Nanobody mutations at the surface of a helix-turn-helix protein

One leucine in a loop of the target is surrounded by four residues of the starting nanobody (VHH). The target is a helicase helix-turn-helix domain-containing protein from a Planctomycetaceae bacterium, or possibly one domain of it.

Target: MIKREVVILFLSPNQYPNLKSPKYISDSGPQAAPDVPDSLPSGPALKAFPLFGRGLSVERVAGILGRKPSTVYGYLAEYVRHEGVTDPSPWVDRATAAEVQRAAATVGSDRLKPIYEQLGGRIPYEQIRVVVECLRAARRR

Starting binder: QVQLVESGGGLVQAGGSLRLSCAASGFPWKQRFMAWYRQAPGKEREWVAAITHYMEKEKYADSVKGRFTISRDNAKNTVYLQMNSLKPEDTAVYYCYVTVLEMYWGQGTQVTVSA

Co-folded model of the target and the binder:
Amino acid sequence: MIKREVVILFLSPNQYPNLKSPKYISDSGPQAAPDVPDSLPSGPALKAFPLFGRGLSVERVAGILGRKPSTVYGYLAEYVRHEGVTDPSPWVDRATAAEVQRAAATVGSDRLKPIYEQLGGRIPYEQIRVVVECLRAARRR
Amino acid sequence: QVQLVESGGGLVQAGGSLRLSCAASGFPWKQRFMAWYRQAPGKEREWVAAITHYMEKEKYADSVKGRFTISRDNAKNTVYLQMNSLKPEDTAVYYCYVTVLEMYWGQGTQVTVSA
Repeated sequence: MIKREVVILFLSPNQYPNLKSPKYISDSGPQAAPDVPDSLPSGPALKAFPLFGRGLSVERVAGILGRKPSTVYGYLAEYVRHEGVTDPSPWVDRATAAEVQRAAATVGSDRLKPIYEQLGGRIPYEQIRVVVECLRAARRR
Repeated sequence: QVQLVESGGGLVQAGGSLRLSCAASGFPWKQRFMAWYRQAPGKEREWVAAITHYMEKEKYADSVKGRFTISRDNAKNTVYLQMNSLKPEDTAVYYCYVTVLEMYWGQGTQVTVSA
């Protein structure tokens, strides 16, 4: 089922700054900048997208792709960002995600290092990044 | 309702060409990117090519570089995959992929390349 591959909250139109000159492509002629950066995920991340859409764990995806789990977390951060995923629970346990969310509420989410330090270095950056990307996606909604 | 209508698949001899189309409708005017994936029997769905909505940046899987070209017609909200120098290894069901807020796939179009 197409819609069962991704859990997404409906996004509000984003509040991106105006581009200096939108002379590149537009569906309706000259328009404001796109709602998200006009970029593609990396090729390796694109290979992982269908697997993340099925909810496969990082370890399972790593096994299928022949990559280290730490590398696959990077692809997952790209997936979350590009698909607008707001719920990290398929890949980061709920208790860990809650700790990260609370730390981000205290120290902000613009940088990962303050969050990492607030958590005493107990949670790897790769998991913090995934949770933060989900928080950023939720704010754009 | 989101609709993705794929067409252009078929049977072709090795070395031949096909052009796939995916017409998209029923979602917001803006999209992040569109892509083609393919799935051979017994294999995982494999990324083939992707293209951005505005900047016309393209990426290709290594196995298709130089043979396949992705393009789009934003006025028709349609993405194309021109497939040249086809090989039997390209045999698969080809799926159009689009994301707006969630992952959307078409029903797929069969491409069969005979030796």

Every structure and outcome here is computed from a model, not measured. Numbering runs sequentially along each chain, with no antibody scheme.

That leucine, target L40, meets binder F33 in CDR1 and A50, T52 and K59 in CDR2. On a target helix, E83 takes hydrogen bonds from the binder's CDR3, through Y97, T99 and the M103 backbone. All mutations below are in the binder.

Design 1. What does M55N/E58I/L101S do to the starting binder? Prediction: The modelled interaction gets stronger. In CDR2, N55 gives up methionine's packing and backbone hydrogen bond with target D38, while position 58 stays peripheral. In CDR3, S101 loses leucine's contacts with target I8 and F10. The binder shifts, bringing its F33 against target H82, which may offset these losses. All three mutations carry forward.

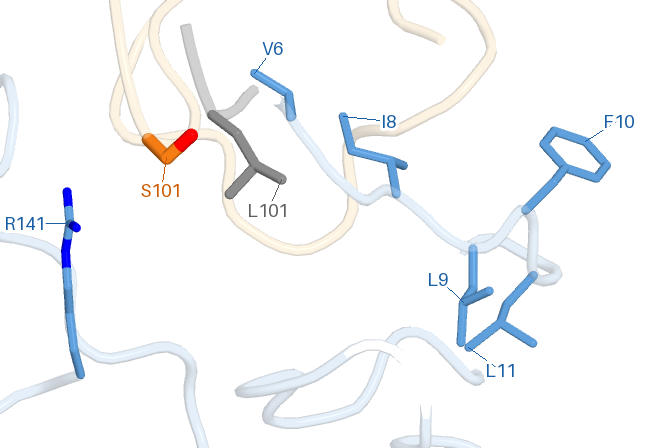
L101S near target I8, F10 and R141, with the old side chain gray, the new one orange and target residues blue. Each close-up shows one of several predicted models, with close polar atoms joined by dashes; some don't hold up in repeat predictions, and the text doesn't count them.

Design 2. How does adding F27I/F33L/T99I compare? Prediction: It is far inferior by the score. No reliable pose emerges, so only the old contacts offer clues. Binder F27 is marginal, but F33 rests against target L40, P41, L46, F49 and H82, a patch leucine may cover poorly. Isoleucine also lacks the hydroxyl that lets binder T99 hydrogen-bond to target E83.

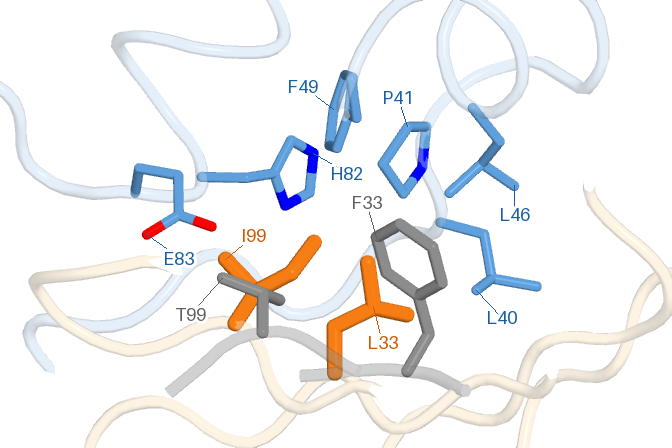
F33L/T99I with target L40, P41, L46, F49, H82 and E83.

Design 3. What follows from G26S/W29Y/I51L? Prediction: The modelled interaction weakens. In CDR1, W29 lies against target Y16, whereas the smaller tyrosine finds no lasting partner in the shifted pose. Binder position 26 stays clear of the target, and 51 still grazes target L40. These contacts do not establish a cause.

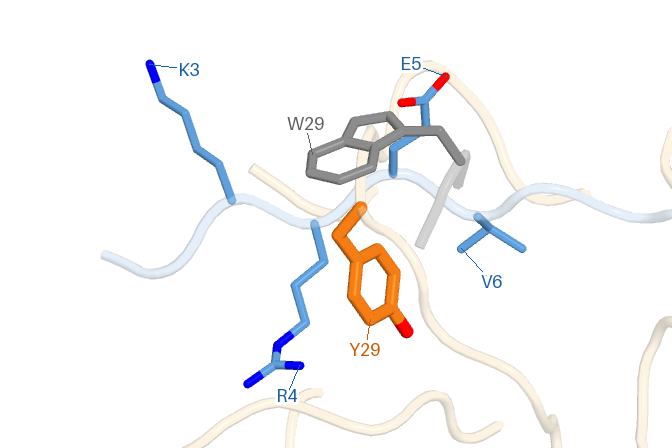
W29Y near target K3, R4, E5 and V6, with the old binder overlaid on the new pose.

Design 4. What happens with F27D/K30M/R32L, all in CDR1? Prediction: The result is much inferior by the score, and its pose is uncertain. Binder F27 and K30 have little contact to lose. R32, however, touches target V36 and hydrogen-bonds to the target H82 backbone. A leucine side chain cannot supply that bond, which may contribute.

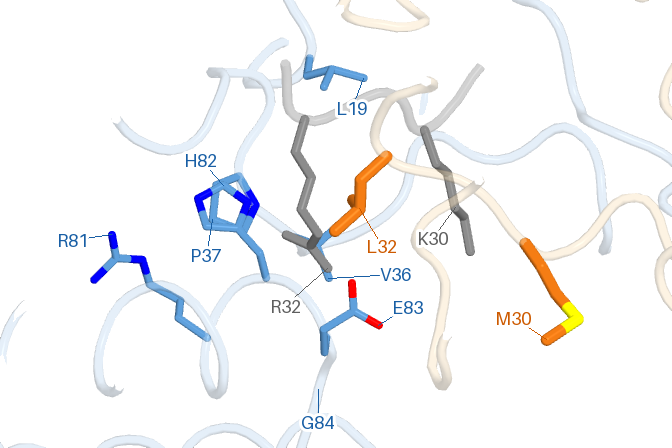
R32L/K30M with target L19, V36, P37 and H82.

Design 5. How does R32I/N55F/I58L fare? Prediction: The modelled interaction becomes far weaker. Binder I32 meets target V36 and P37, F55 leans on target D38, and L58 remains peripheral. Two hydrogen bonds disappear: binder R32 to target H82, and the binder M103 backbone to target E83. The added nonpolar contact seems a poor exchange.

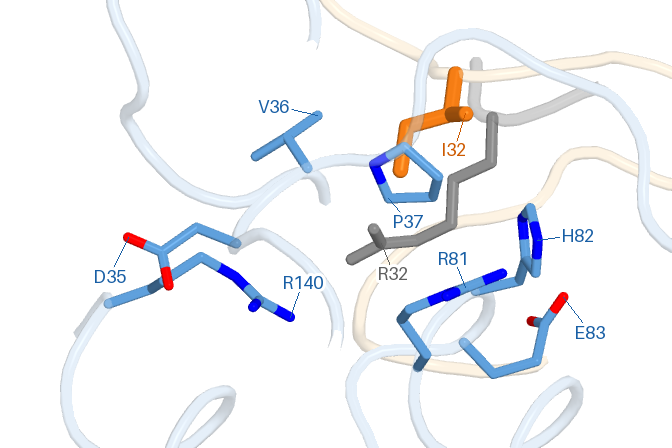
R32I among target V36, P37, H82 and R140.

Design 6. What is the effect of P28V/K57Y/T99Q? Prediction: By the score, it is greatly inferior. Binder V28 gains contact with target L9, and Y57 with target D38, S39 and L40. But the longer Q99 hydrogen-bonds to the target H82 backbone instead of E83, and binder F33 loses its contact with H82. Rearranging this central region may outweigh the extra packing.

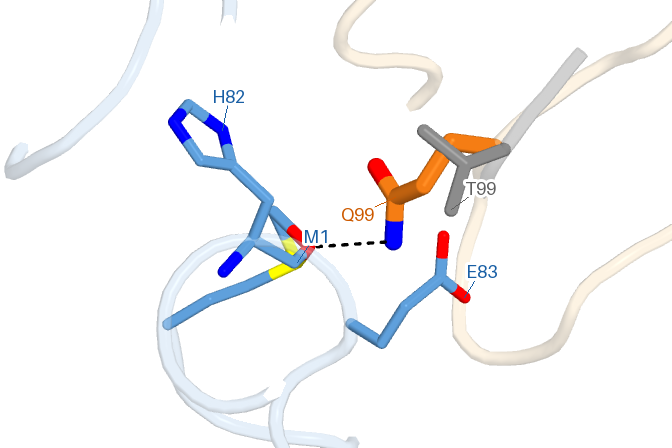
T99Q beside target H82 and E83.

Design 7. Where does F33W/I51F/I58P lead? Prediction: To a much weaker modelled interaction. Binder W33 keeps the hydrophobic patch but loses target H82, and the binder M103 backbone releases target E83. In CDR2, F51 only brushes target L40 and P58 has no stable contact. Either the larger rings or proline's backbone constraint could be displacing the binder.

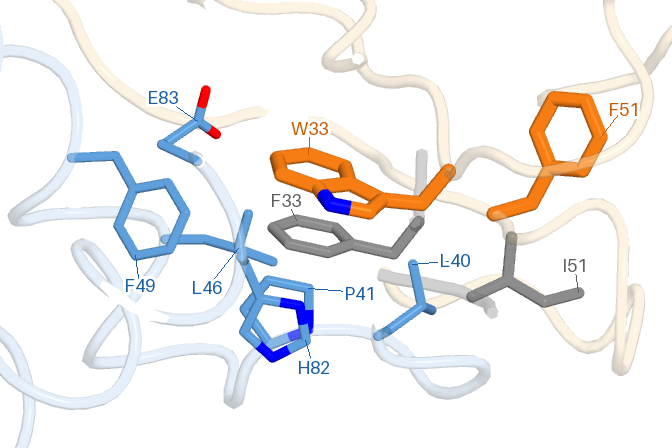
F33W/I51F with target L40, L46, F49 and H82.

Design 8. What comes of R32I/A50M/Y104W? Prediction: It is far inferior by the score, with no dependable pose. Isoleucine again removes the side chain that bonds to target H82. Binder A50 sits directly against target L40, where methionine may be too large. Binder Y104 has no persistent contact at this stage, leaving its role unclear.

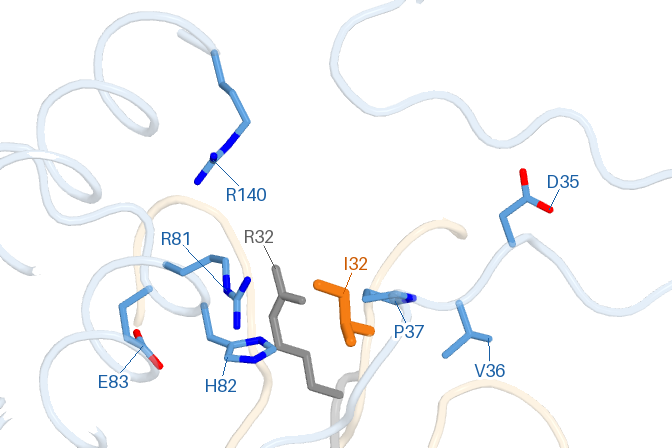
R32I near target D35, V36, P37 and H82.

Design 9. How does the binder respond to F27V/K59F/Y104D? Prediction: Its modelled interaction weakens sharply. Binder K59 lies along target L40 and hydrogen-bonds to the P41 backbone, a job suited to a long chain with a polar tip. Phenylalanine reaches only target G43, and binder T99 and M103 lose their bonds to target E83 as the pose moves. Binder V27 and D104 add no lasting contacts.

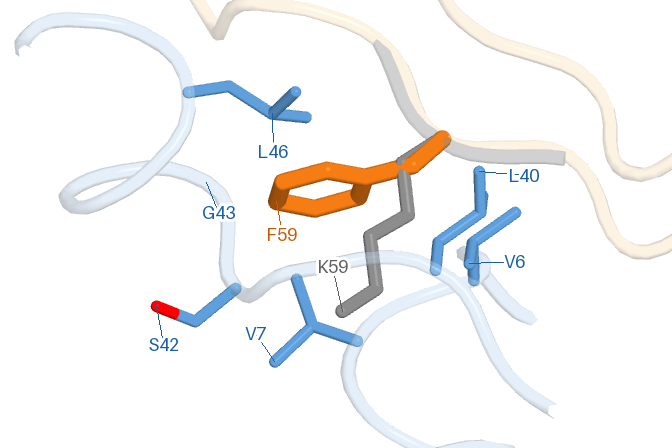
K59F near target L40, S42 and G43, with the old binder overlaid on the new pose.

Design 10. What does R32Q/S101I/M103I change? Prediction: The design is much inferior by the score. Binder Q32 keeps target V36 but loses the bond to H82, while I101 stays marginal. Binder I103 still touches target Y79 and E83 but lacks the backbone bond to E83, perhaps because branching near the backbone alters the CDR3 fit.

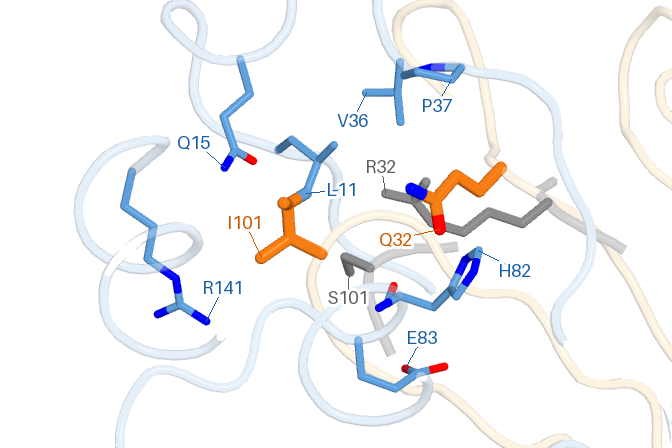
R32Q/S101I with target V36, H82, E83 and R141.

Design 11. What about W29F/I51W/K57Y? Prediction: The modelled interaction is far weaker, and the binder cannot be placed reliably. Binder W29, which contacts target Y16, shrinks, while two CDR2 residues that skim the target's L40 loop become aromatic. Crowding is possible, but the contacts do not settle the cause.

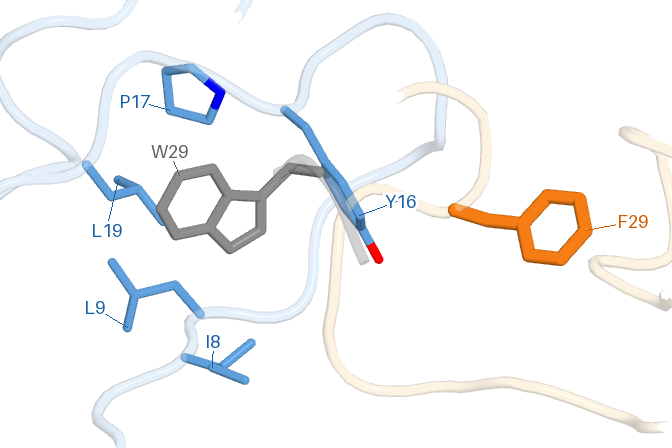
W29F near target Y16, P17 and L19, with the variant overlaid on the earlier pose.

Design 12. How does W29L/K30S/E102P compare with design 1, the best design so far? Prediction: It is superior by the score. Binder L29 and S30 make no sustained contact, so tryptophan at 29 appears dispensable here. In CDR3, P102 settles against target L19 and removes a negative charge near target E83, possibly easing repulsion. As the pose shifts, binder framework residues E44 and R45 engage target Y16, and binder M103 reaches target F49. The three mutations carry forward together, their individual effects unresolved.

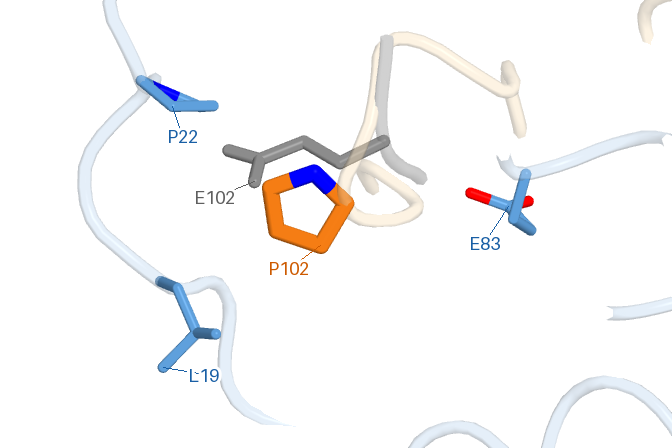
E102P near target L19, P22 and E83, with the old binder overlaid on the new pose.

Design 13. What does F33P/S101T/Y104F do to design 12? Prediction: It makes the modelled interaction much weaker, leaving no trustworthy pose. Proline removes the binder ring that spans the target's hydrophobic patch, a plausible cause. The CDR3 mutations are chemically milder, although binder Y104 now contacts target N18 and could also matter.

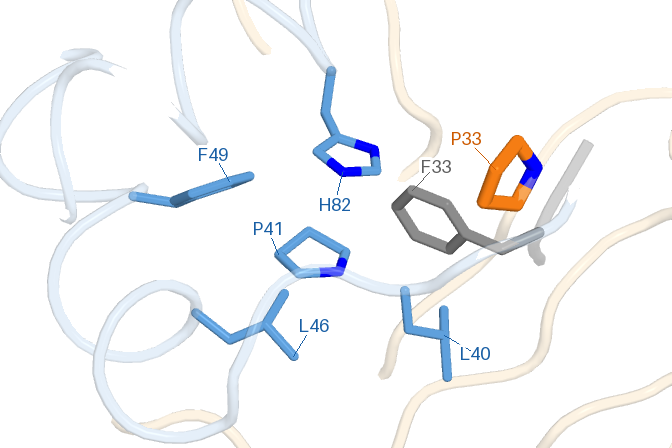
F33P with target L40, P41, L46, F49 and H82.

Design 14. How does I51L/T52A/M103S perform? Prediction: By the score, it is far inferior. Binder L51 stays marginal, and A52 keeps target L40 but loses D38 and S39. Binder S103 hydrogen-bonds to target E83, yet seems too small and polar to replace methionine against target F49, P50 and Y79. The contacts gained with target Y16 and L19 also vanish.

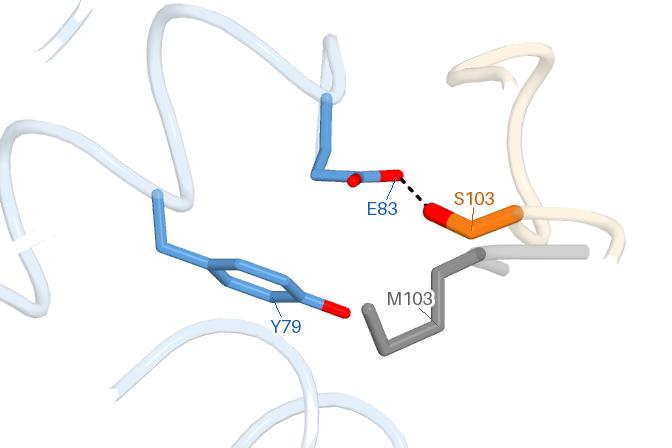
M103S beside target Y79 and E83, with the old binder overlaid on the new pose.

Design 15. What results from I51M/T52F/Y54L, all in CDR2? Prediction: The modelled interaction gets much weaker. Binder positions 51 and 54 make little contact before or after. Binder F52 trades target S39 for P37, and its bulk may drive the shift that pulls binder E44 and R45 off target Y16, and binder P102 off target L19.

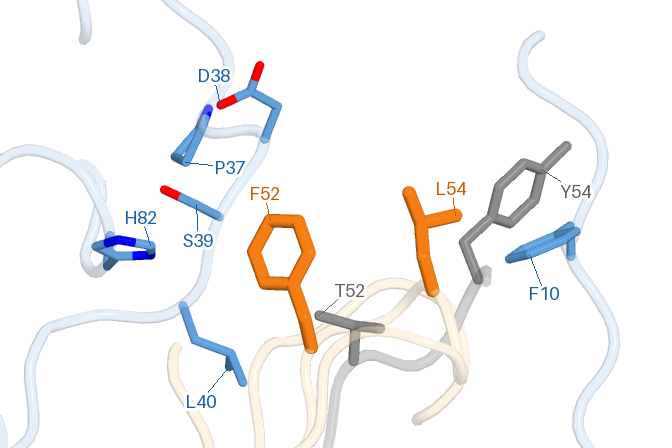
T52F/Y54L near target P37, D38, S39 and L40, with the old binder overlaid on the new pose.

The best design overall is design 12, carrying W29L/K30S/M55N/E58I/L101S/E102P. Its modelled interaction is stronger than the starting binder's, and its interface is predicted with moderate confidence.

Final binder: QVQLVESGGGLVQAGGSLRLSCAASGFPLSQRFMAWYRQAPGKEREWVAAITHYNEKIKYADSVKGRFTISRDNAKNTVYLQMNSLKPEDTAVYYCYVTVSPMYWGQGTQVTVSA

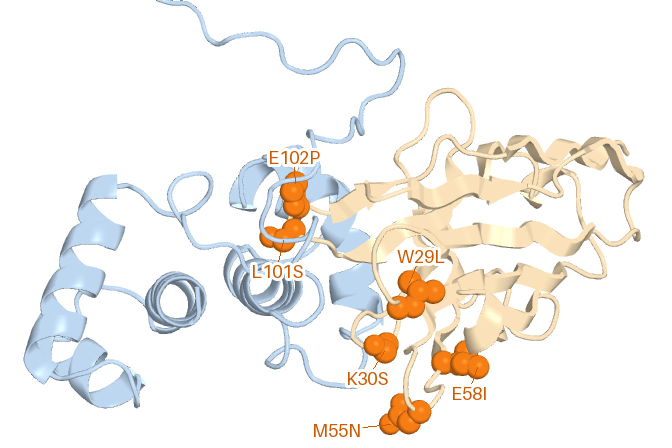
The final complex, with the target pale blue, the binder pale orange and side chains that differ from the start as orange spheres.

The predictions favor a binder with phenylalanine at 33 over the target's hydrophobic patch, and with small A50, compact polar T52 and long, hydrogen-bonding K59 around target L40. At target E83, they favor hydrogen bonds from binder Y97 and the M103 backbone, with T99 alongside and the methionine side chain covering target F49, P50 and Y79. Binder P102 adds contact with target L19. The framework contributes too: binder Y37, W47 and W105 supply aromatic packing, E44 forms a salt bridge with target R54, and E44 and R45 meet target Y16.

Because the mutations come in groups, warnings about single positions remain inferences. The predictions disfavor designs that replace binder F33, T99 or M103, or add bulky side chains to CDR2. Designs replacing binder R32 also fare poorly, although it is not among the final pose's main contacts. Above all, they disfavor gaining hydrophobic contact at the cost of the hydrogen bonds around target H82 and E83.